# Side-chain substitutions in a nanobody against an HxlR-family regulator

The target is an HxlR-family transcriptional regulator from Terriglobus roseus.

Target sequence: MPVDRKRFSSCPIERTLAVLSGRWKAVVVLNLFSGSKRYSDLLRHATGVTERVLTQVLRELEEDGVVQKTDGFWRLTELGFNLIAAMNGLLAWGVQHANALPER

Starting nanobody, numbered sequentially along the chain: QVQLVESGGGLVQTGGSLRLSCAASGRTLSDYTVGWFRQAPGKEREFVSSILVPGDRTFYANSVKGRFTISRDNAKNTVYLQMNSLKAEDTAVYYCAAIDAKIPFWGIPEFYEYWGQGTQVTVSS

In silico complex, binder last:
């Protein structure tokens, strides 16, 4: 694992990247934007994710305070919504500077 | 189809206030995130503020936090941007725009489907 899940750096950018590390973290966070969802809904909408991976992702996001589970539904916290706001900034930067970025 | 019309722009002195309105027709804004963007001459369009659905959750660019307030009046199908403590750097054409409330990219103008014509705000001396 490239990032220690039990310790956050005092550097804000490292703490942010740790929250979104891995393929499925951002996918799950963005999926919850439209509303709270049951585990089965998340599993269905995140094509290609396994139950083991989804369970781990939700646990880590919950530990980081980004999501919470209430009455069988997963939902974003206030921190989770603010995380999506930060992702909006990064995406806007990428779109704005697409011509300067190398293609792979 | 949603049509958006901005109003309330004009000339104001530094420290002054303006209230912009974004009136919608064709469809109710209750299913749409509404954002305000602005563009100064020679600069790129930038995010100012948005109001989401449900719960009227709001977001602001750092440059306007504490000075601008976005609000929604569903009965009038209108979104407002109250702009206080205006500065010369707030001079721009202000646009309102709407995007499906389920789209999580409220700060990115390229994802907005419907746009108003813009209203000029000029902050002098």
């Amino acid at each position: 694992m490239p990032v220690d899940r039990k310790r956050f750096s005092s550097c804000p950018i490292e703490r942010t990247l740790a929250v979104l590390s891995g393929r499925w973290k951002a996918v799950v966070v963005l999926n919850l934007f439209s509303g709270s969802k049951r585990y089965s809904d998340l599993l269905r909408h995140a094509t290609g994710v396994t139950e083991r991976v989804l369970t781990q992702v939700l646990r880590e996001l919950e530990e980081d305070g980004v999501v919470q589970k209430t009455d069988g539904f997963w939902r974003l916290t206030e921190l989770g919504f603010n995380l999506i706001a930060a992702m909006n900034g990064l995406l806007a930067w990428g779109v704005q500077h697409a011509n300067a970025l190398p293609e792979r | 189809q949603v049509q958006l019309v901005e109003s309330g722009g004009g000339l104001v002195q530094t420290g002054g206030s303006l209230r912009l309105s974004c009136a919608a027709s064709g469809r109710t804004l209750s299913d749409y995130t509404v954002g305000w963007f602005r563009q100064a001459p020679g600069k790129e369009r930038e995010f100012v503020s948005s109001i989401l659905v449900p719960g009227d959750r709001t977001f602001y660019a750092n440059s306007v936090k504490g000075r601008f307030t976005i609000s929604r009046d569903n009965a009038k199908n209108t979104v407002y941007l109250q702009m206080n403590s205006l500065k010369a750097e707030d001079t721009a054409v202000y646009y309102c725009a709407a995007i499906d409330a389920k789209i999580p990219f409220w700060g990115i103008p390229e994802f907005y489907e419907y746009w108003g014509q813009g209203t000029q705000v000029t902050v002098s001396s």

All structures and binding outcomes described here come from prediction, and none has been measured.

## The CDR2 salt bridge and the CDR3 loop

The first step is Arg57→Val + Phe105→Thr. In the parent (the best design so far), Arg57 of CDR2 forms a salt bridge with target Glu78 and lies against target Phe81, while Phe105 of CDR3 rests on target Leu30 and Leu91. The pair is predicted to be very harmful. No reliable pose emerges; losing either the charge pairing or the aromatic ring could be responsible.

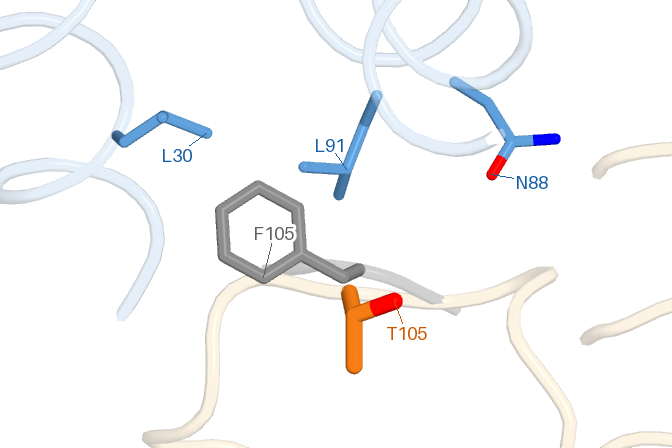
Phe105→Thr near target Leu30, Asn88 and Leu91, with the old side chain gray, the new one orange and target residues blue. Each close-up shows one of several predicted models, with close polar atoms joined by dashes; only those that persist from model to model count as bonds in the text.

Ala101→Leu + Pro104→Thr alters two CDR3 residues. Ala101 only grazes target Phe33, whereas Pro104 sits against target Leu30 and Phe33 and hydrogen-bonds through its backbone to target Asn88. The variant scores far below the parent and cannot be placed with confidence. Proline may hold the loop in shape, although crowding by leucine is also possible.

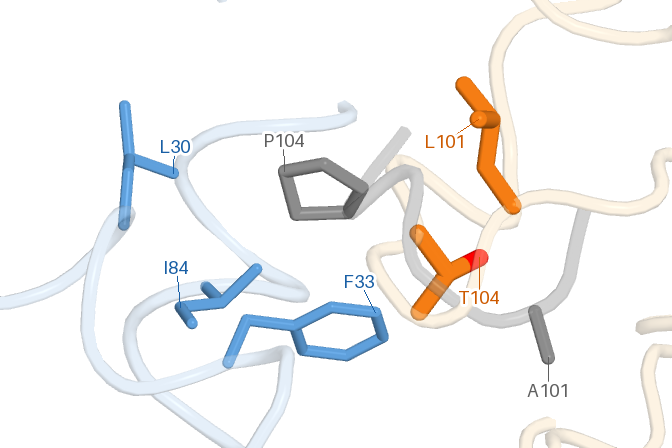
Pro104→Thr + Ala101→Leu, overlaid on the parent's pose, with target Leu30, Phe33 and Ile84.

Arg57→Glu + Phe105→Val returns to the partner of target Glu78 and the ring on the target's leucines. The modelled interaction gets much weaker. The pose is uncertain, but glutamate would plausibly repel Glu78, and valine offers little of the ring's surface.

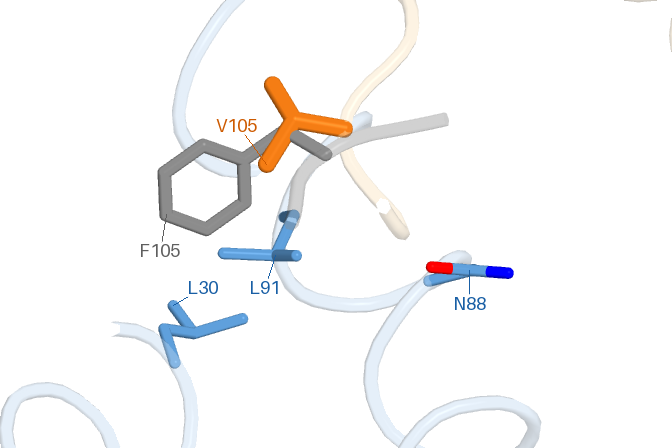
Phe105→Val beside target Leu30, Asn88 and Leu91.

Arg57→Glu + Phe105→Leu replaces the same salt bridge and ring, with a longer aliphatic residue at 105. This is computed to be strongly unfavorable, again without a dependable pose. Leucine does not rescue the variant, though the charge reversal could mask any difference from valine.

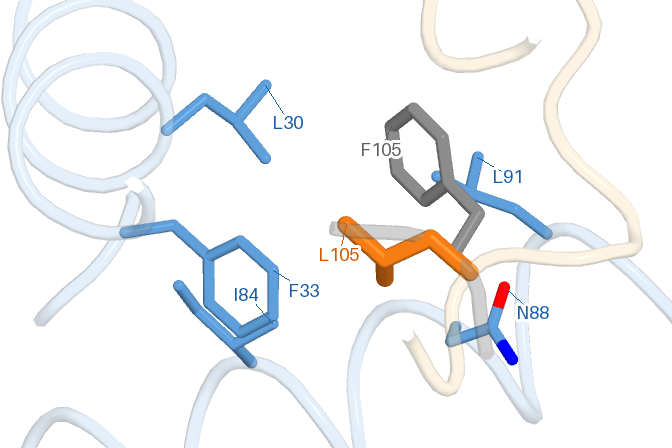
Phe105→Leu among target Leu30, Phe33, Ile84, Asn88 and Leu91.

## Nonpolar contacts of CDR2 and CDR3

In Phe59→Met + Ile108→Leu, the outgoing CDR2 phenylalanine touches target Ala85, and the CDR3 isoleucine covers target Leu91 and Ala92. The variant is predicted to bind more weakly. Its placement is unresolved, but both substitutions preserve hydrophobicity, which suggests that shape matters at one or both sites.

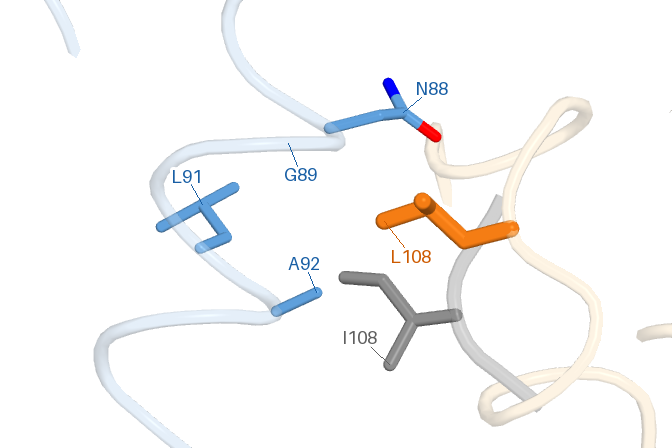
Ile108→Leu with target Asn88, Gly89, Leu91 and Ala92.

Phe59→Trp + Ile103→Leu changes the ring over target Ala85 and a CDR3 residue that brushes target Phe33. The pair is predicted to be harmless, scoring about level with the parent, which is retained. Trp59 spreads over target Phe81, Asn82 and Ala85, while Leu103 stays marginal. There appears to be room for a larger ring, but the wider contact brings no evident gain.

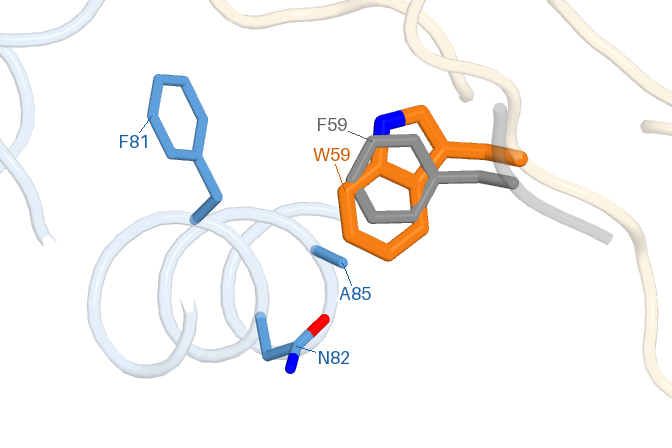
Phe59→Trp against target Phe81, Asn82 and Ala85.

Ala101→Met + Pro104→Val revisits the alanine at the edge of target Phe33 and the proline on target Leu30 and Phe33. The result scores far below the parent, and no convincing complex forms. Valine is nonpolar but lacks proline's backbone constraint, a possible cause that cannot be separated from the added bulk at 101.

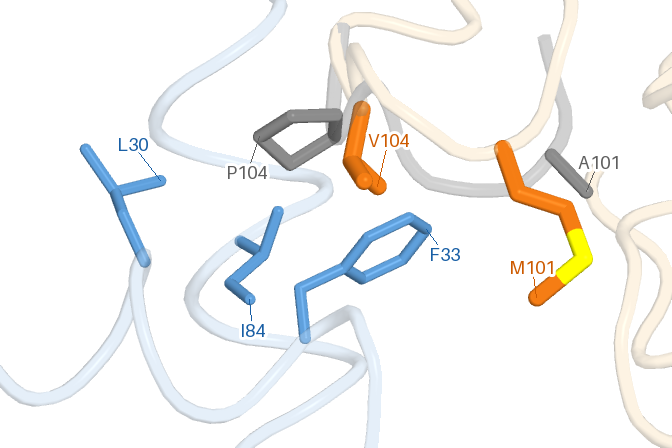
Pro104→Val + Ala101→Met, overlaid on the parent's pose, with target Leu30, Phe33 and Ile84.

Ile103→Ser + Pro104→Ser puts small polar residues in place of that proline and its neighbor, which scarcely meets target Phe33. The modelled interaction gets weaker, and the pose is unreliable. Ala101 is intact here, which strengthens the suspicion that the loop depends on Pro104.

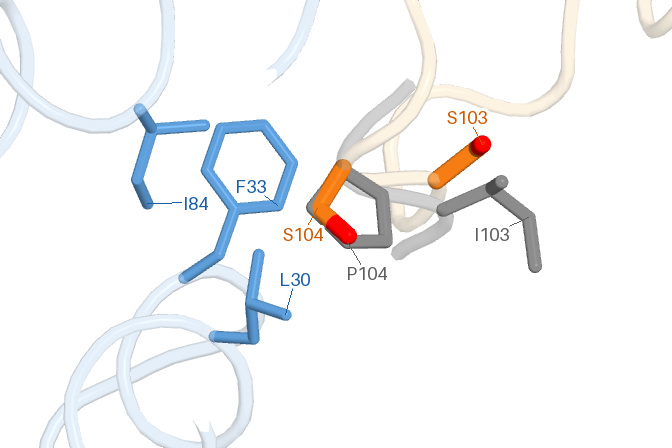
Pro104→Ser + Ile103→Ser near target Leu30, Phe33 and Ile84.

The next step is Pro54→Ile + Ile108→Val. Pro54, in CDR2, has no stable contact with the target, and Ile108 lies on target Leu91 and Ala92. The combination is predicted to be helpful and becomes the parent. Ile54 reaches target Phe81, while Val108 keeps its predecessor's partners and adds target Val95. Either the new CDR2 contact or a closer fit of the shorter valine against the helix may account for the gain.

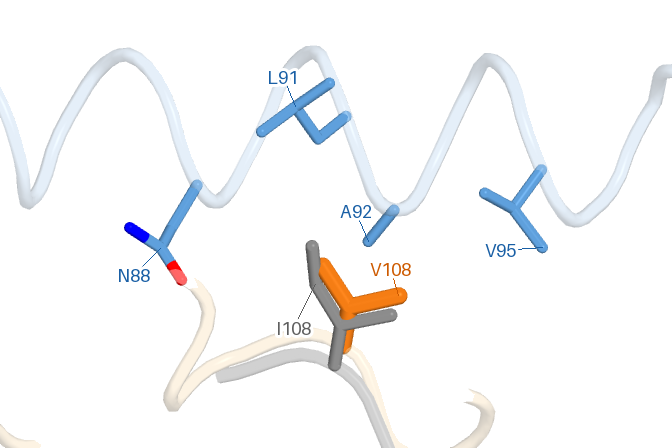
Ile108→Val with target Asn88, Leu91, Ala92 and Val95.

## Around target Leu30, Phe33 and Leu91

Ala101→Gly + Phe105→Ser shrinks both the residue skimming target Phe33 and the ring on target Leu30 and Leu91. It scores below the new parent. Gly101 remains peripheral, and Ser105 trades the leucine contacts for a hydrogen bond to target Asn88. That bond probably cannot repay the lost nonpolar burial, though glycine may also loosen the loop.

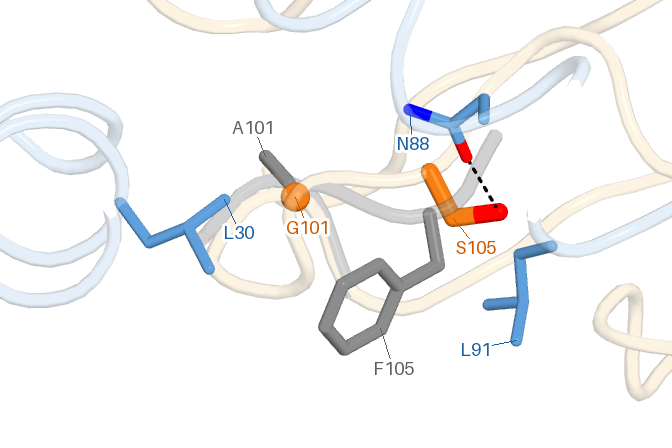
Phe105→Ser + Ala101→Gly near target Leu30, Asn88 and Leu91.

Leu52→Met + Pro104→Thr changes two residues that share target Phe33, one from CDR2 and one from CDR3. The variant is predicted to bind far more weakly and has no trustworthy pose. Disturbing both may undo the packing around that ring, consistent with the earlier replacements of Pro104.

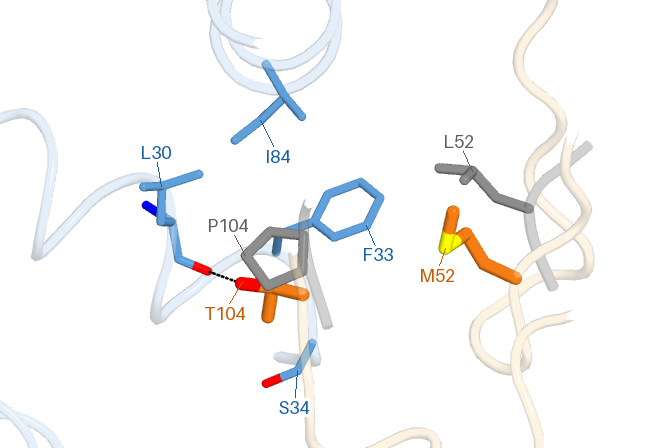
Pro104→Thr + Leu52→Met with target Leu30, Phe33, Ser34 and Ile84.

Leu52→Lys + Val108→Ile replaces the leucine on target Phe33 and restores the original residue over target Leu91, Ala92 and Val95. It is computed to be highly unfavorable, leaving the binder's position undetermined. Since the starting design accommodates Ile108, the likelier cause is the charge introduced at a nonpolar contact.

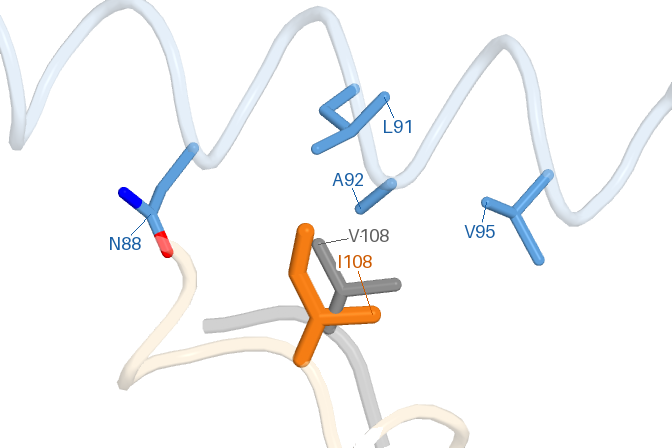
Val108→Ile beside target Asn88, Leu91, Ala92 and Val95.

## The CDR3 segment facing target Asn88

Trp106→Phe + Gly107→Met alters adjacent residues whose backbones both hydrogen-bond to target Asn88. Trp106 also lies against target Phe33, Ile84, Ala85 and Asn88. The modelled interaction gets stronger, and both substitutions are carried forward. The backbone bonds survive, Phe106 keeps the nonpolar partners, and Met107 covers target Ala85 and Asn88; binder Leu52 also gains target Phe81. The smaller ring and the new side chain may together fill the space more evenly.

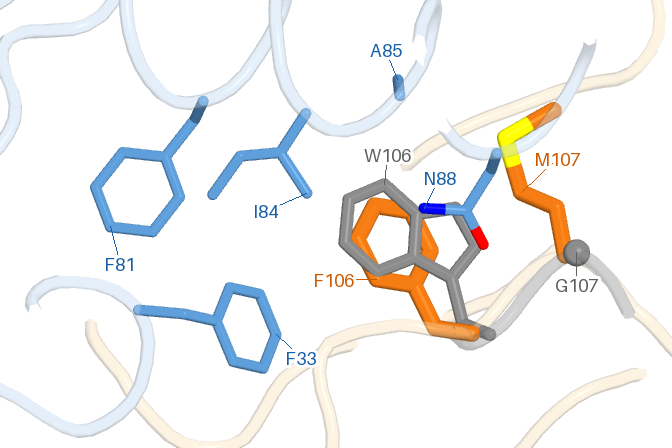
Trp106→Phe + Gly107→Met among target Phe33, Phe81, Ile84, Ala85 and Asn88.

In Ile103→Asn + Phe105→Trp, the isoleucine hardly touches target Phe33, and the phenylalanine, in the current parent, rests only on target Leu91. The variant is predicted to bind more tightly and becomes the parent. Trp105 spans target Leu30, Met87, Asn88 and Leu91, while Asn103 stays at the margin. The broad indole is the probable source of the gain, although it is not tested alone.

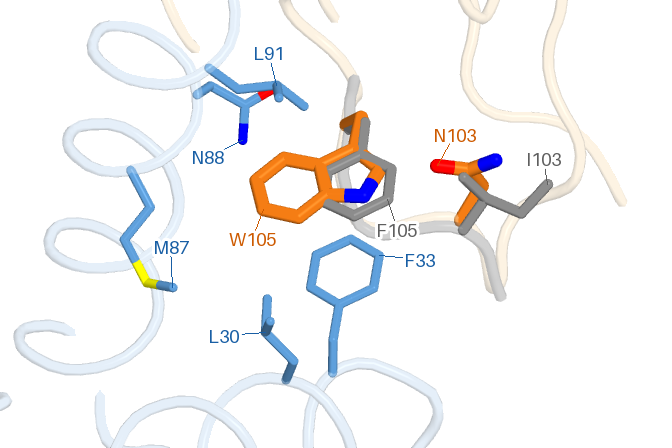
Phe105→Trp + Ile103→Asn with target Leu30, Phe33, Met87, Asn88 and Leu91.

Lys102→Leu + Met107→Arg moves a positive charge within CDR3. Lys102 contacts target Ser34, and Met107 lies over target Ala85 and Asn88. The pair is predicted to be very harmful. Both new residues keep the same partners, including the backbone bond at 107, so the contacts do not explain the loss. Partial burial of arginine without a countercharge is one possibility.

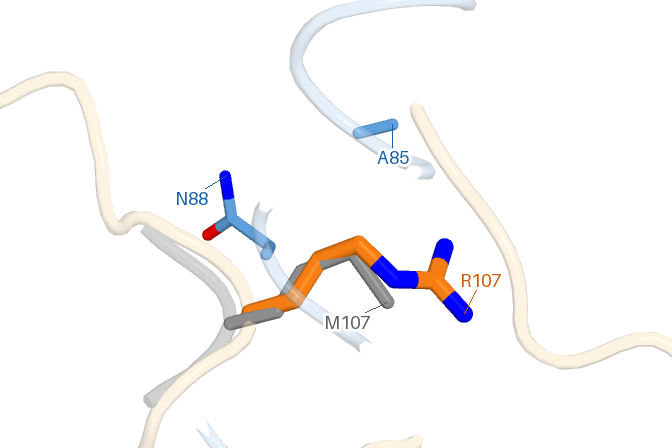
Met107→Arg against target Ala85 and Asn88.

## The three loops and the target's hydrophobic face

Leu52→Gln + Ile54→Val concerns CDR2, where Leu52 bridges target Phe33 and Phe81, and Ile54 now only skirts target Phe33, Ser34, Gly35 and Phe81. The variant scores below the parent. Gln52 holds only Phe33, Val54 has no lasting contact, and binder Phe106 loses target Ile84. A more polar, less bulky CDR2 probably covers this patch less well.

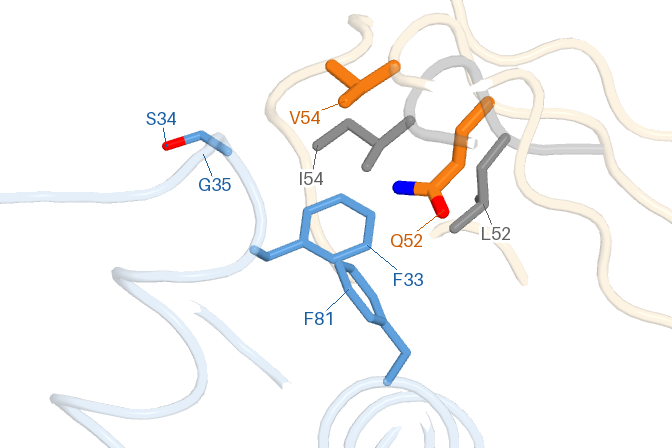
Leu52→Gln + Ile54→Val near target Phe33, Ser34, Gly35 and Phe81.

Tyr32→Phe + Trp105→Phe pairs a CDR1 residue that makes no steady contact with the indole spanning target Leu30, Met87, Asn88 and Leu91. The modelled interaction gets weaker. Phe32 likewise stays clear of the target, and Phe105 keeps the leucines but loses Met87 and Asn88. This supports a preference for tryptophan, though an indirect effect of position 32 is not excluded.

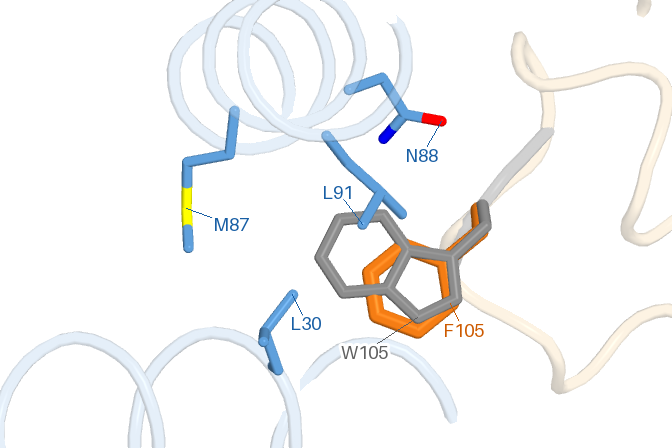
Trp105→Phe with target Leu30, Met87, Asn88 and Leu91.

Leu52→Val + Pro104→Glu shortens the bridge between target Phe33 and Phe81 and replaces the proline on target Leu30 and Phe33. It is computed to be unfavorable. Val52 no longer reaches Phe81, while Glu104 keeps the proline's contacts and backbone bond. The shorter reach, a freer backbone and a carboxylate beside nonpolar residues may all contribute.

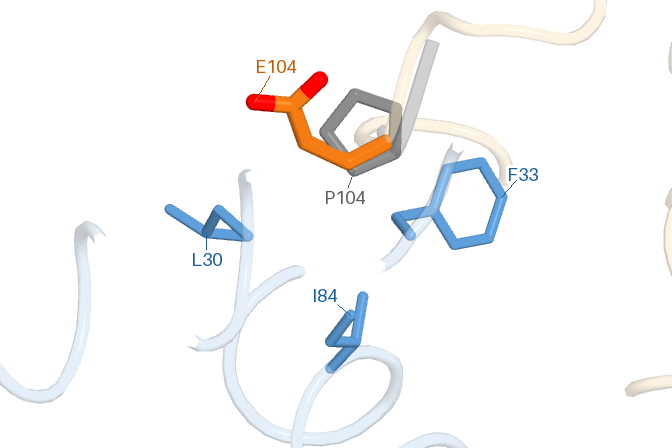
Pro104→Glu beside target Leu30, Phe33 and Ile84.

## The interface as a whole

The best design carries Pro54→Ile + Ile103→Asn + Phe105→Trp + Trp106→Phe + Gly107→Met + Ile108→Val. It scores far above the starting nanobody, and its interface is predicted with moderate confidence.

Final sequence: QVQLVESGGGLVQTGGSLRLSCAASGRTLSDYTVGWFRQAPGKEREFVSSILVIGDRTFYANSVKGRFTISRDNAKNTVYLQMNSLKAEDTAVYYCAAIDAKNPWFMVPEFYEYWGQGTQVTVSS

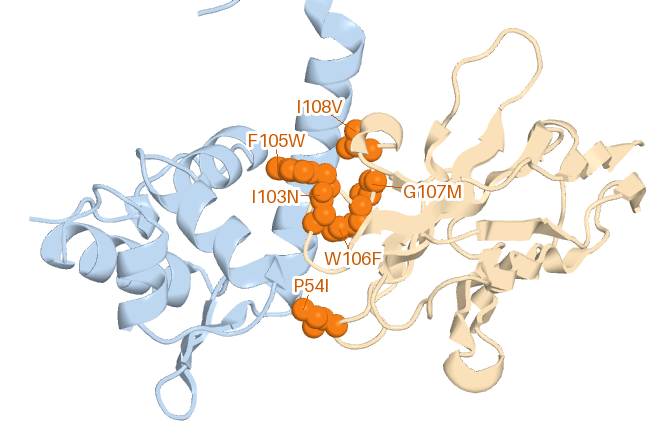
The final complex, with the target pale blue, the binder pale orange and side chains that differ from the start as orange spheres.

Because every step pairs two substitutions, preferences at single positions are inferences. The predictions favor a binder that covers the target's largely nonpolar helical face with CDR3 residues 104 to 108, while the backbone at 104, 106 and 107 hydrogen-bonds to target Asn88. The favored side chains are proline at 104 against target Leu30 and Phe33, a large aromatic at 105 reaching target Met87 and Leu91, phenylalanine at 106 on target Phe33 and Ile84, uncharged methionine at 107 over target Ala85, and compact valine at 108 on target Leu91 and Ala92.

In CDR2, they favor leucine at 52 between target Phe33 and Phe81, isoleucine nearby at 54, arginine at 57 opposite target Glu78, and an aromatic at 59. Binder Lys102, Glu110 and Phe111 complete the rim, and position 103 appears permissive. The predictions argue against replacing Pro104 or Leu52, shrinking the ring at 105, giving up the salt bridge, and placing charges on the nonpolar surface.